Biochemist: The target is a response regulator receiver domain protein from Rhodospirillales: MHVQVKIRAASRALRLLVAEDEAVIALGLKQFLLSAGHDVCGIVATADDAVAAAGRLHPDLVLMDIMLRNGDGVDAACSIWEAYRIRSLFMSALDMATQRDRAAAAYPLGFLTKPYRCEDLLSRLEQAACAGIGA

The starting nanobody, numbered sequentially along its chain, is: QVQLVESGGGSVQAGGSLRLSCAASGVTVSTLPMGWFRQAPGKQREFVAAILPGSNTTYYADSVKGRFTITRDNAKNTMYLQMDSLKPEDTAVYYCNALGIDSGGYLRDYWGQGTQVTVSS

Here is the predicted structure of the unmutated complex.
Amino acid sequence: MHVQVKIRAASRALRLLVAEDEAVIALGLKQFLLSAGHDVCGIVATADDAVAAAGRLHPDLVLMDIMLRNGDGVDAACSIWEAYRIRSLFMSALDMATQRDRAAAAYPLGFLTKPYRCEDLLSRLEQAACAGIGA
Amino acid sequence: QVQLVESGGGSVQAGGSLRLSCAASGVTVSTLPMGWFRQAPGKQREFVAAILPGSNTTYYADSVKGRFTITRDNAKNTMYLQMDSLKPEDTAVYYCNALGIDSGGYLRDYWGQGTQVTVSS
């Protein structure tokens, strides 16, 4: 391998909670996000743990996989928004058309369809920081 | 094109040992987050172990800590899982996994086809 990706440093660091049940993906995302200047305050593998961790850690934003083992990432994001006013950026392998209406209750930052570019993820995080997320 | 091929599975008595191999092509194993997962009949796939590039930090599921060891051989472009003190509950198909960035800049996960491990009591 070796994709030499020139990563633009974040204008402001965000504290991110990663909700992803595939551990290698979650750990790889953590390394990538740290290299881009963000902080990863937690990694969780289930919907219930995402809700609990959001309350305990108070991240600026949740990176939420829709398809979590033992739960529904959309339901978790809705609970997190209702309880803590923390928004989510959703990640999904599926077209989000069927999920968009249900997900609206979470006041999501947006959606990334897998596979997504590293640059697109970072651009969404930069947009969130510029819009005052975590300020 | 990235391919991951597992080998080294088989049947062993409880208390025995096996070493699984994950041979990679199209990527250099020292540069990727990699790991092992397993799936027993009727169960969901579960995490076993991971190794990160650079630091070579390792992570293990609680059920295998102290019995399994993940390593990497850069010269052979191969990741290994040493499984000691095997138990019948370790019976599963074992998969290797890697997270990479393709030439277009896309994050992709890669999976092997799996290798069967059977531990008899």

Structural biologist: Every structure and change in binding here is predicted by computation, not measured.

Biochemist: The first trial pairs N97L with L107W in the binder's CDR3. What do the original residues touch?

Structural biologist: N97 rests on target V24. L107 lies against target Y116 and C118, with a backbone hydrogen bond to Y116. The predicted effect is negative, and no reliable binding pose emerges. Tryptophan may be too bulky, but either swap could be responsible.

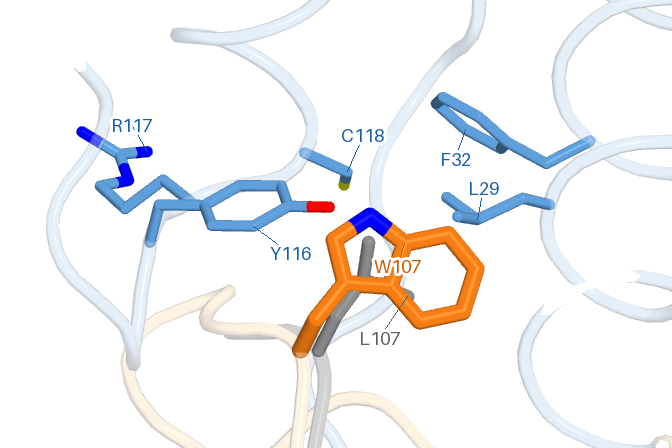
L107W near target L29, F32, Y116, R117 and C118, with the old side chain gray, the new one orange and target residues blue. In every panel, a dashed line is a polar contact in that particular model; the text follows the consensus of the predictions, so the two can differ.

Biochemist: What about T31I in CDR1 with R108L in CDR3?

Structural biologist: T31 has no consistent target contact, while R108 leans on target P115. Together the swaps have a strongly negative predicted effect, leaving the pose uncertain. Both replace polar side chains with greasy ones, and their contributions can't be separated.

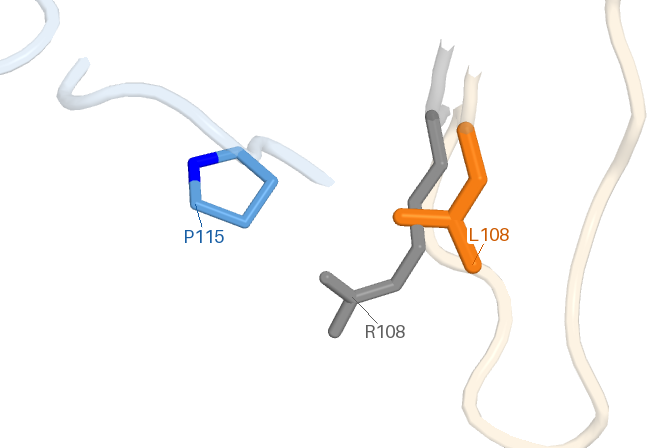
R108L beside target P115.

Biochemist: And L107V alone, at the leucine touching target Y116 and C118?

Structural biologist: The predicted effect is negative, with no dependable pose. Valine is shorter and branches next to the backbone, so it may reach the target poorly or disturb the backbone hydrogen bond.

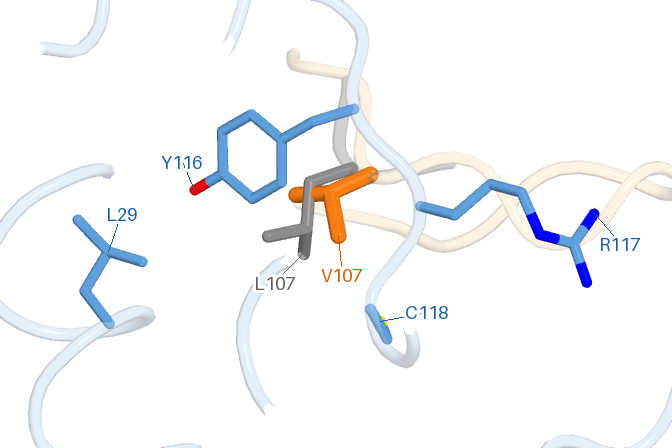
L107V near target L29, Y116, R117 and C118.

Biochemist: Suppose two leucines become phenylalanine, L52F and L107F.

Structural biologist: L52, in CDR2, meets target L27, and L107 still sits against Y116 and C118. This pair's predicted effect is negative. The complex can't be placed with confidence, so there are no contacts to show which ring is at fault.

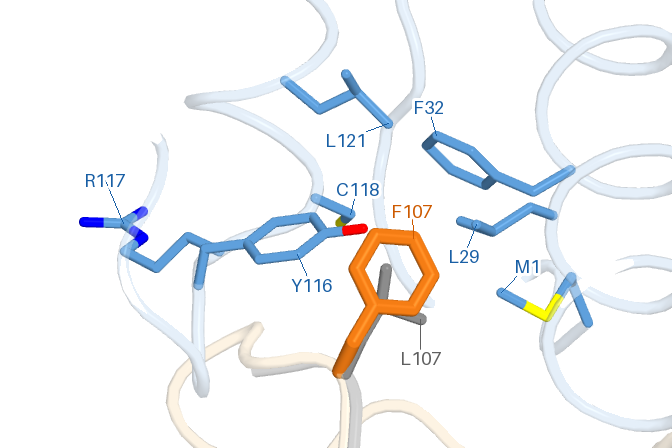
L107F among target M1, L29, F32, Y116, R117, C118 and L121.

Biochemist: What does L107F do by itself, replacing that same leucine?

Structural biologist: Its predicted effect is large and positive, and it becomes the baseline. F107 keeps the contacts with target Y116 and C118, including the backbone bond, and adds L29 and F32. The ring probably fills that hydrophobic patch more fully. This also points to L52F as the liability in the previous pair.

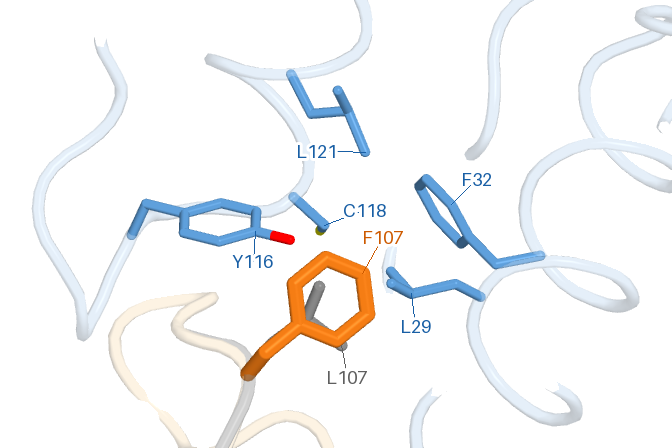
L107F with target L29, F32, Y116, C118 and L121.

Biochemist: Next comes V27T, in CDR1.

Structural biologist: V27 makes no lasting contact with the target in this baseline. The predicted effect is neutral, so the swap isn't kept. Threonine finds no steady partner either, which likely explains why trading a methyl for a hydroxyl matters so little.

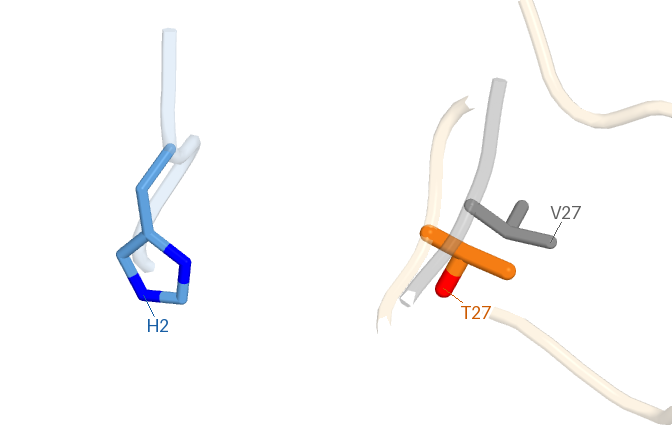
V27T near target H2.

Biochemist: How do L99V and G105L fare together in CDR3?

Structural biologist: L99 sits on target I25 and G28, and G105 hydrogen-bonds to C118, backbone to backbone. Here the predicted effect is negative. V99 touches V24 and I25 but loses G28, L105 keeps the backbone bond, and binder I101 gains target F32. Valine may cover the helix less well, or the loop may miss glycine's flexibility.

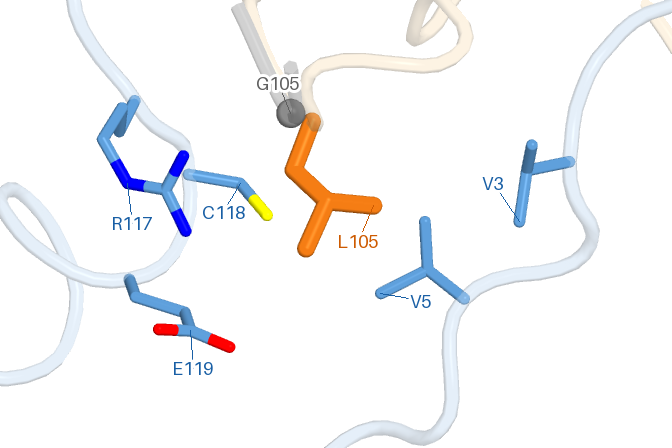
G105L near target V3, V5, R117, C118 and E119.

Biochemist: What happens with F107E?

Structural biologist: The ring being replaced contacts target L29, F32, Y116 and C118. The predicted effect is strongly negative, and no trustworthy pose remains. Glutamate would bring a charge into a largely nonpolar patch, where shedding its water is probably costly.

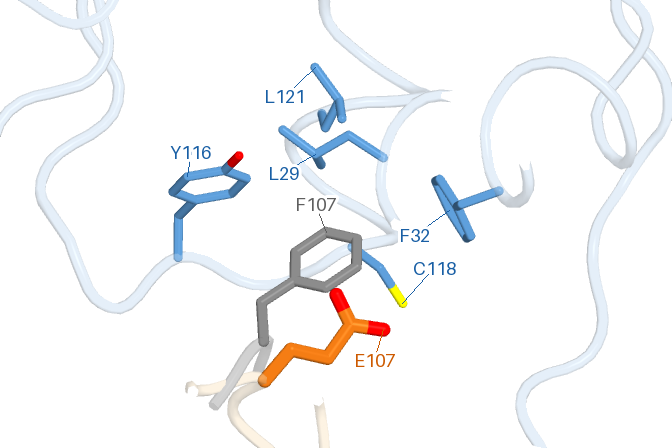
F107E laid onto the earlier design's pose, with target L29, F32, Y116, C118 and L121.

Biochemist: Then take T28N in CDR1 with L99F.

Structural biologist: Binder T28 has no regular partner, and L99 lies on target I25 and G28. The predicted effect is positive, so both swaps enter the baseline. N28 still makes no steady contact, whereas F99 spans target V24, I25, G28 and L29. Binder I101 also picks up F32, and F107 reaches L121. Target G28 has no side chain, which plausibly leaves room for a ring, though this trial doesn't isolate L99F.

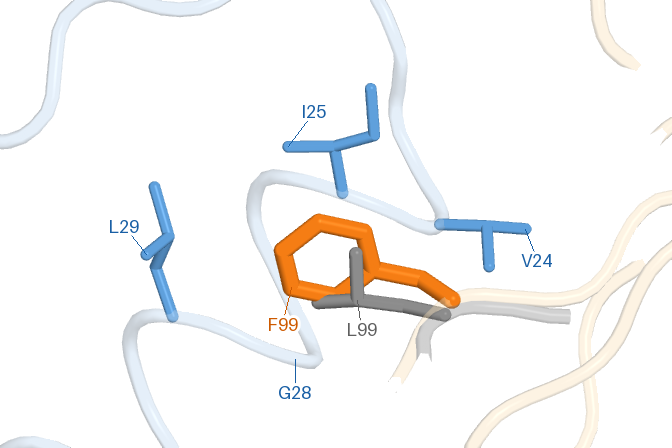
L99F against target V24, I25, G28 and L29.

Biochemist: What about the neighboring swaps Y106E and F107V?

Structural biologist: Y106 lies along target P115, Y116 and R117, while F107 contacts L29, F32, Y116, C118 and L121. The result is a large negative predicted effect, without a credible pose. Losing two adjacent rings presumably removes much of the loop's packing. Valine at 107 was already unfavorable alone, so the cost of Y106E is unclear.

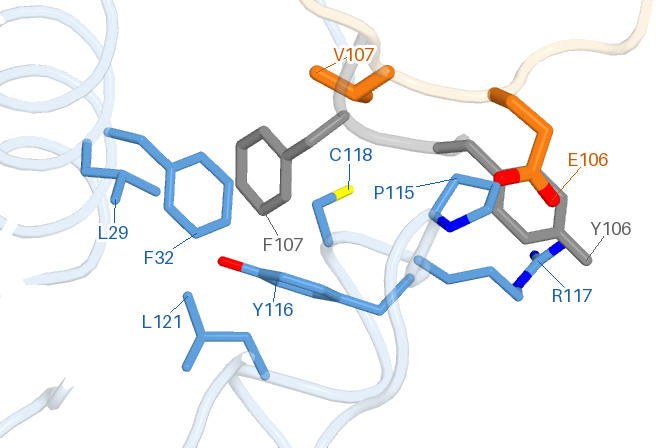
Y106E and F107V laid onto the earlier design's pose, with target L29, F32, P115, Y116, R117, C118 and L121.

Biochemist: Over in CDR2, what does Y59T do?

Structural biologist: Y59 rests against target L27. The predicted effect is sharply negative. The shorter threonine only grazes L27, which may contribute, but that one weakened contact doesn't explain so large a drop.

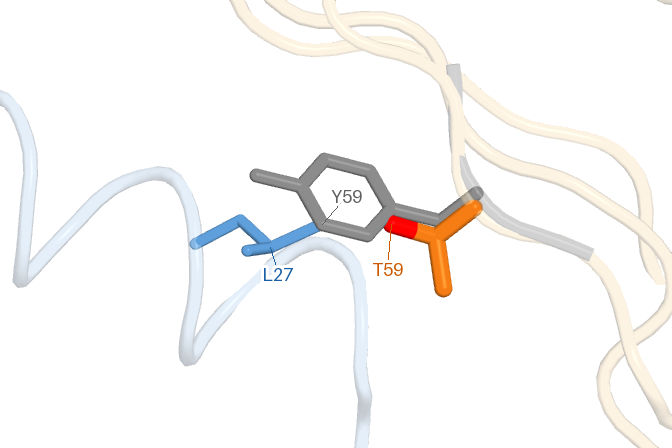
Y59T beside target L27.

Biochemist: And S103P, in CDR3?

Structural biologist: S103 just brushes target M1. The predicted effect is neutral, and the baseline stands. Proline does settle against target H2 and V3, but that end of the chain may be too mobile for extra contact to help.

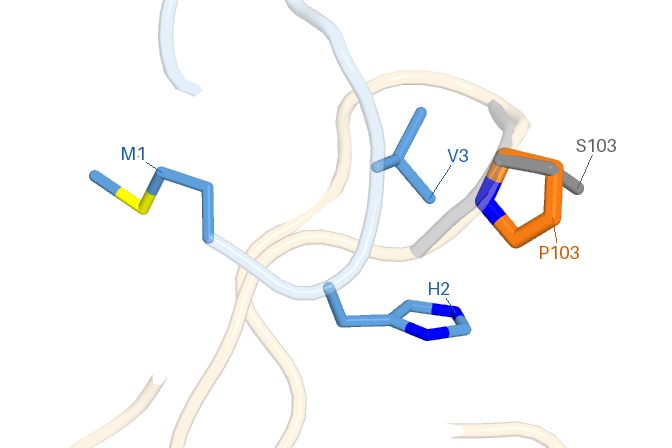
S103P near target M1, H2 and V3.

Biochemist: How about P33A, in CDR1?

Structural biologist: In this baseline, P33 only skims target V24, G28 and Q31. The swap has a positive predicted effect and is carried forward. A33 touches V24 and G28 just lightly, but binder P53 gains a hydrogen bond from its backbone to target Q31. Removing the proline ring may let CDR2 sit better against the helix.

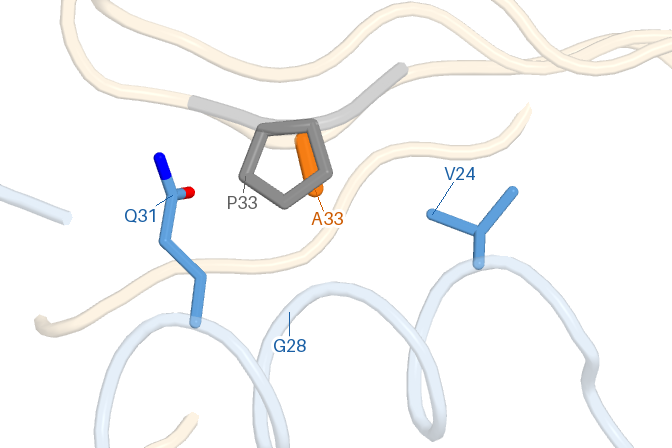
P33A near target V24, G28 and Q31.

Biochemist: The next trial combines Y59D and N97Q.

Structural biologist: Y59 contacts target L27, and N97 contacts V24. Overall, the predicted effect is neutral, and neither is kept. Q97 retains V24 and hydrogen-bonds to target E22. However, D59 hardly reaches L27, binder L52 loses its packing on Q31, and binder D109 comes close to the like-charged E22. Gains and losses may cancel. Evidently, a ring at 59 isn't always required.

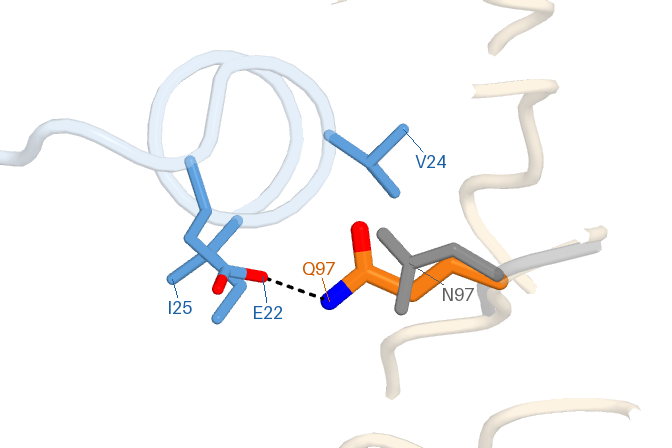
N97Q near target E22, V24 and I25.

Biochemist: And Y59F with N97Q, replacing those same residues on target L27 and V24?

Structural biologist: The predicted effect is again neutral, so the baseline holds. F59 keeps the L27 contact, suggesting the tyrosine hydroxyl is dispensable. Q97 now only brushes target E22, V24 and I25, so its hydrogen bond seems unreliable.

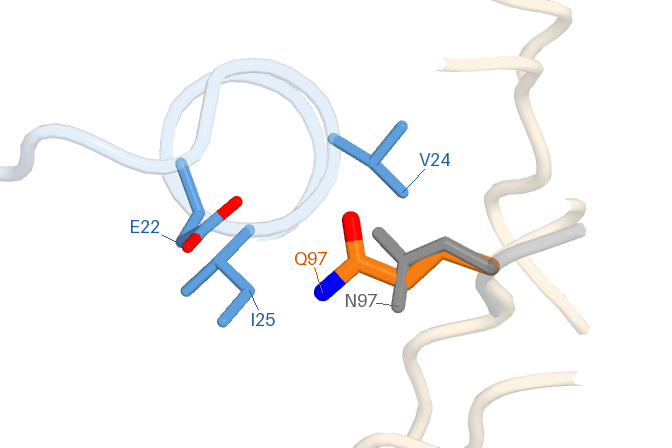
N97Q with target E22, V24 and I25.

Biochemist: What if F107L restores the original leucine?

Structural biologist: F107 currently touches target L29, F32, Y116, C118 and L121. The predicted effect is neutral, and phenylalanine stays. Leucine gives up L29 and L121 but holds the other three and the backbone bond to Y116. Binder F99 now covers L29, which may be why the ring at 107 matters less than before.

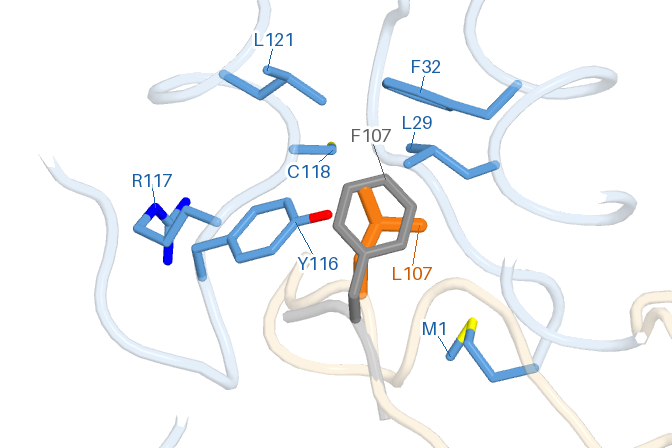
F107L among target M1, L29, F32, Y116, R117, C118 and L121.

Biochemist: Which design comes out best overall?

Structural biologist: The one with T28N, P33A, L99F and L107F. It has a confidently modelled interface and is predicted to bind far better than the start: QVQLVESGGGSVQAGGSLRLSCAASGVNVSTLAMGWFRQAPGKQREFVAAILPGSNTTYYADSVKGRFTITRDNAKNTMYLQMDSLKPEDTAVYYCNAFGIDSGGYFRDYWGQGTQVTVSS

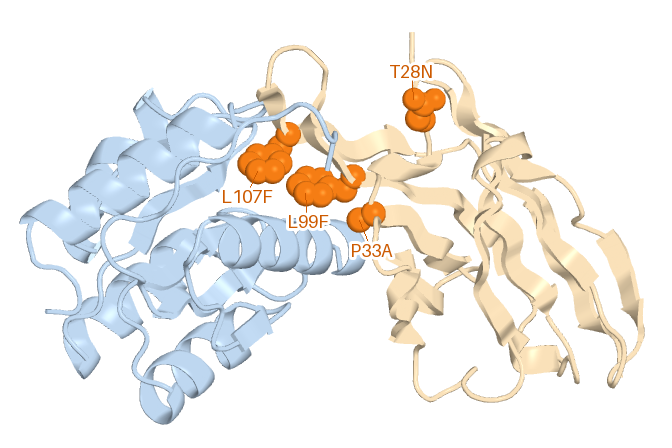
The whole final complex, target pale blue and binder pale orange, with side chains that differ from the start as orange spheres.

Biochemist: So what does this target want from a binder?

Structural biologist: The predictions favor hydrophobic CDR3 side chains over the target's helical face and the patch around F32 and C118. Binder position 107 suits phenylalanine, or leucine once the other retained swaps are present. Phenylalanine at 99 covers target I25, G28 and L29, though it arrived with T28N. Alanine is favored over proline at 33.

The best model also keeps backbone bonds from binder 105 and 107 to target C118 and Y116, with binder Y106 along the same loop. Binder L52 and Y59 cover target L27, and framework R45 forms a salt bridge with target E22.

The predictions disfavor valine or glutamate at 107, threonine at 59 and probably phenylalanine at 52. Tryptophan at 107, valine at 99 and the swaps at 31, 105, 106 and 108 lost only in pairs, so they remain suspects. The peripheral swaps at 27 and 103 bring no predicted gain.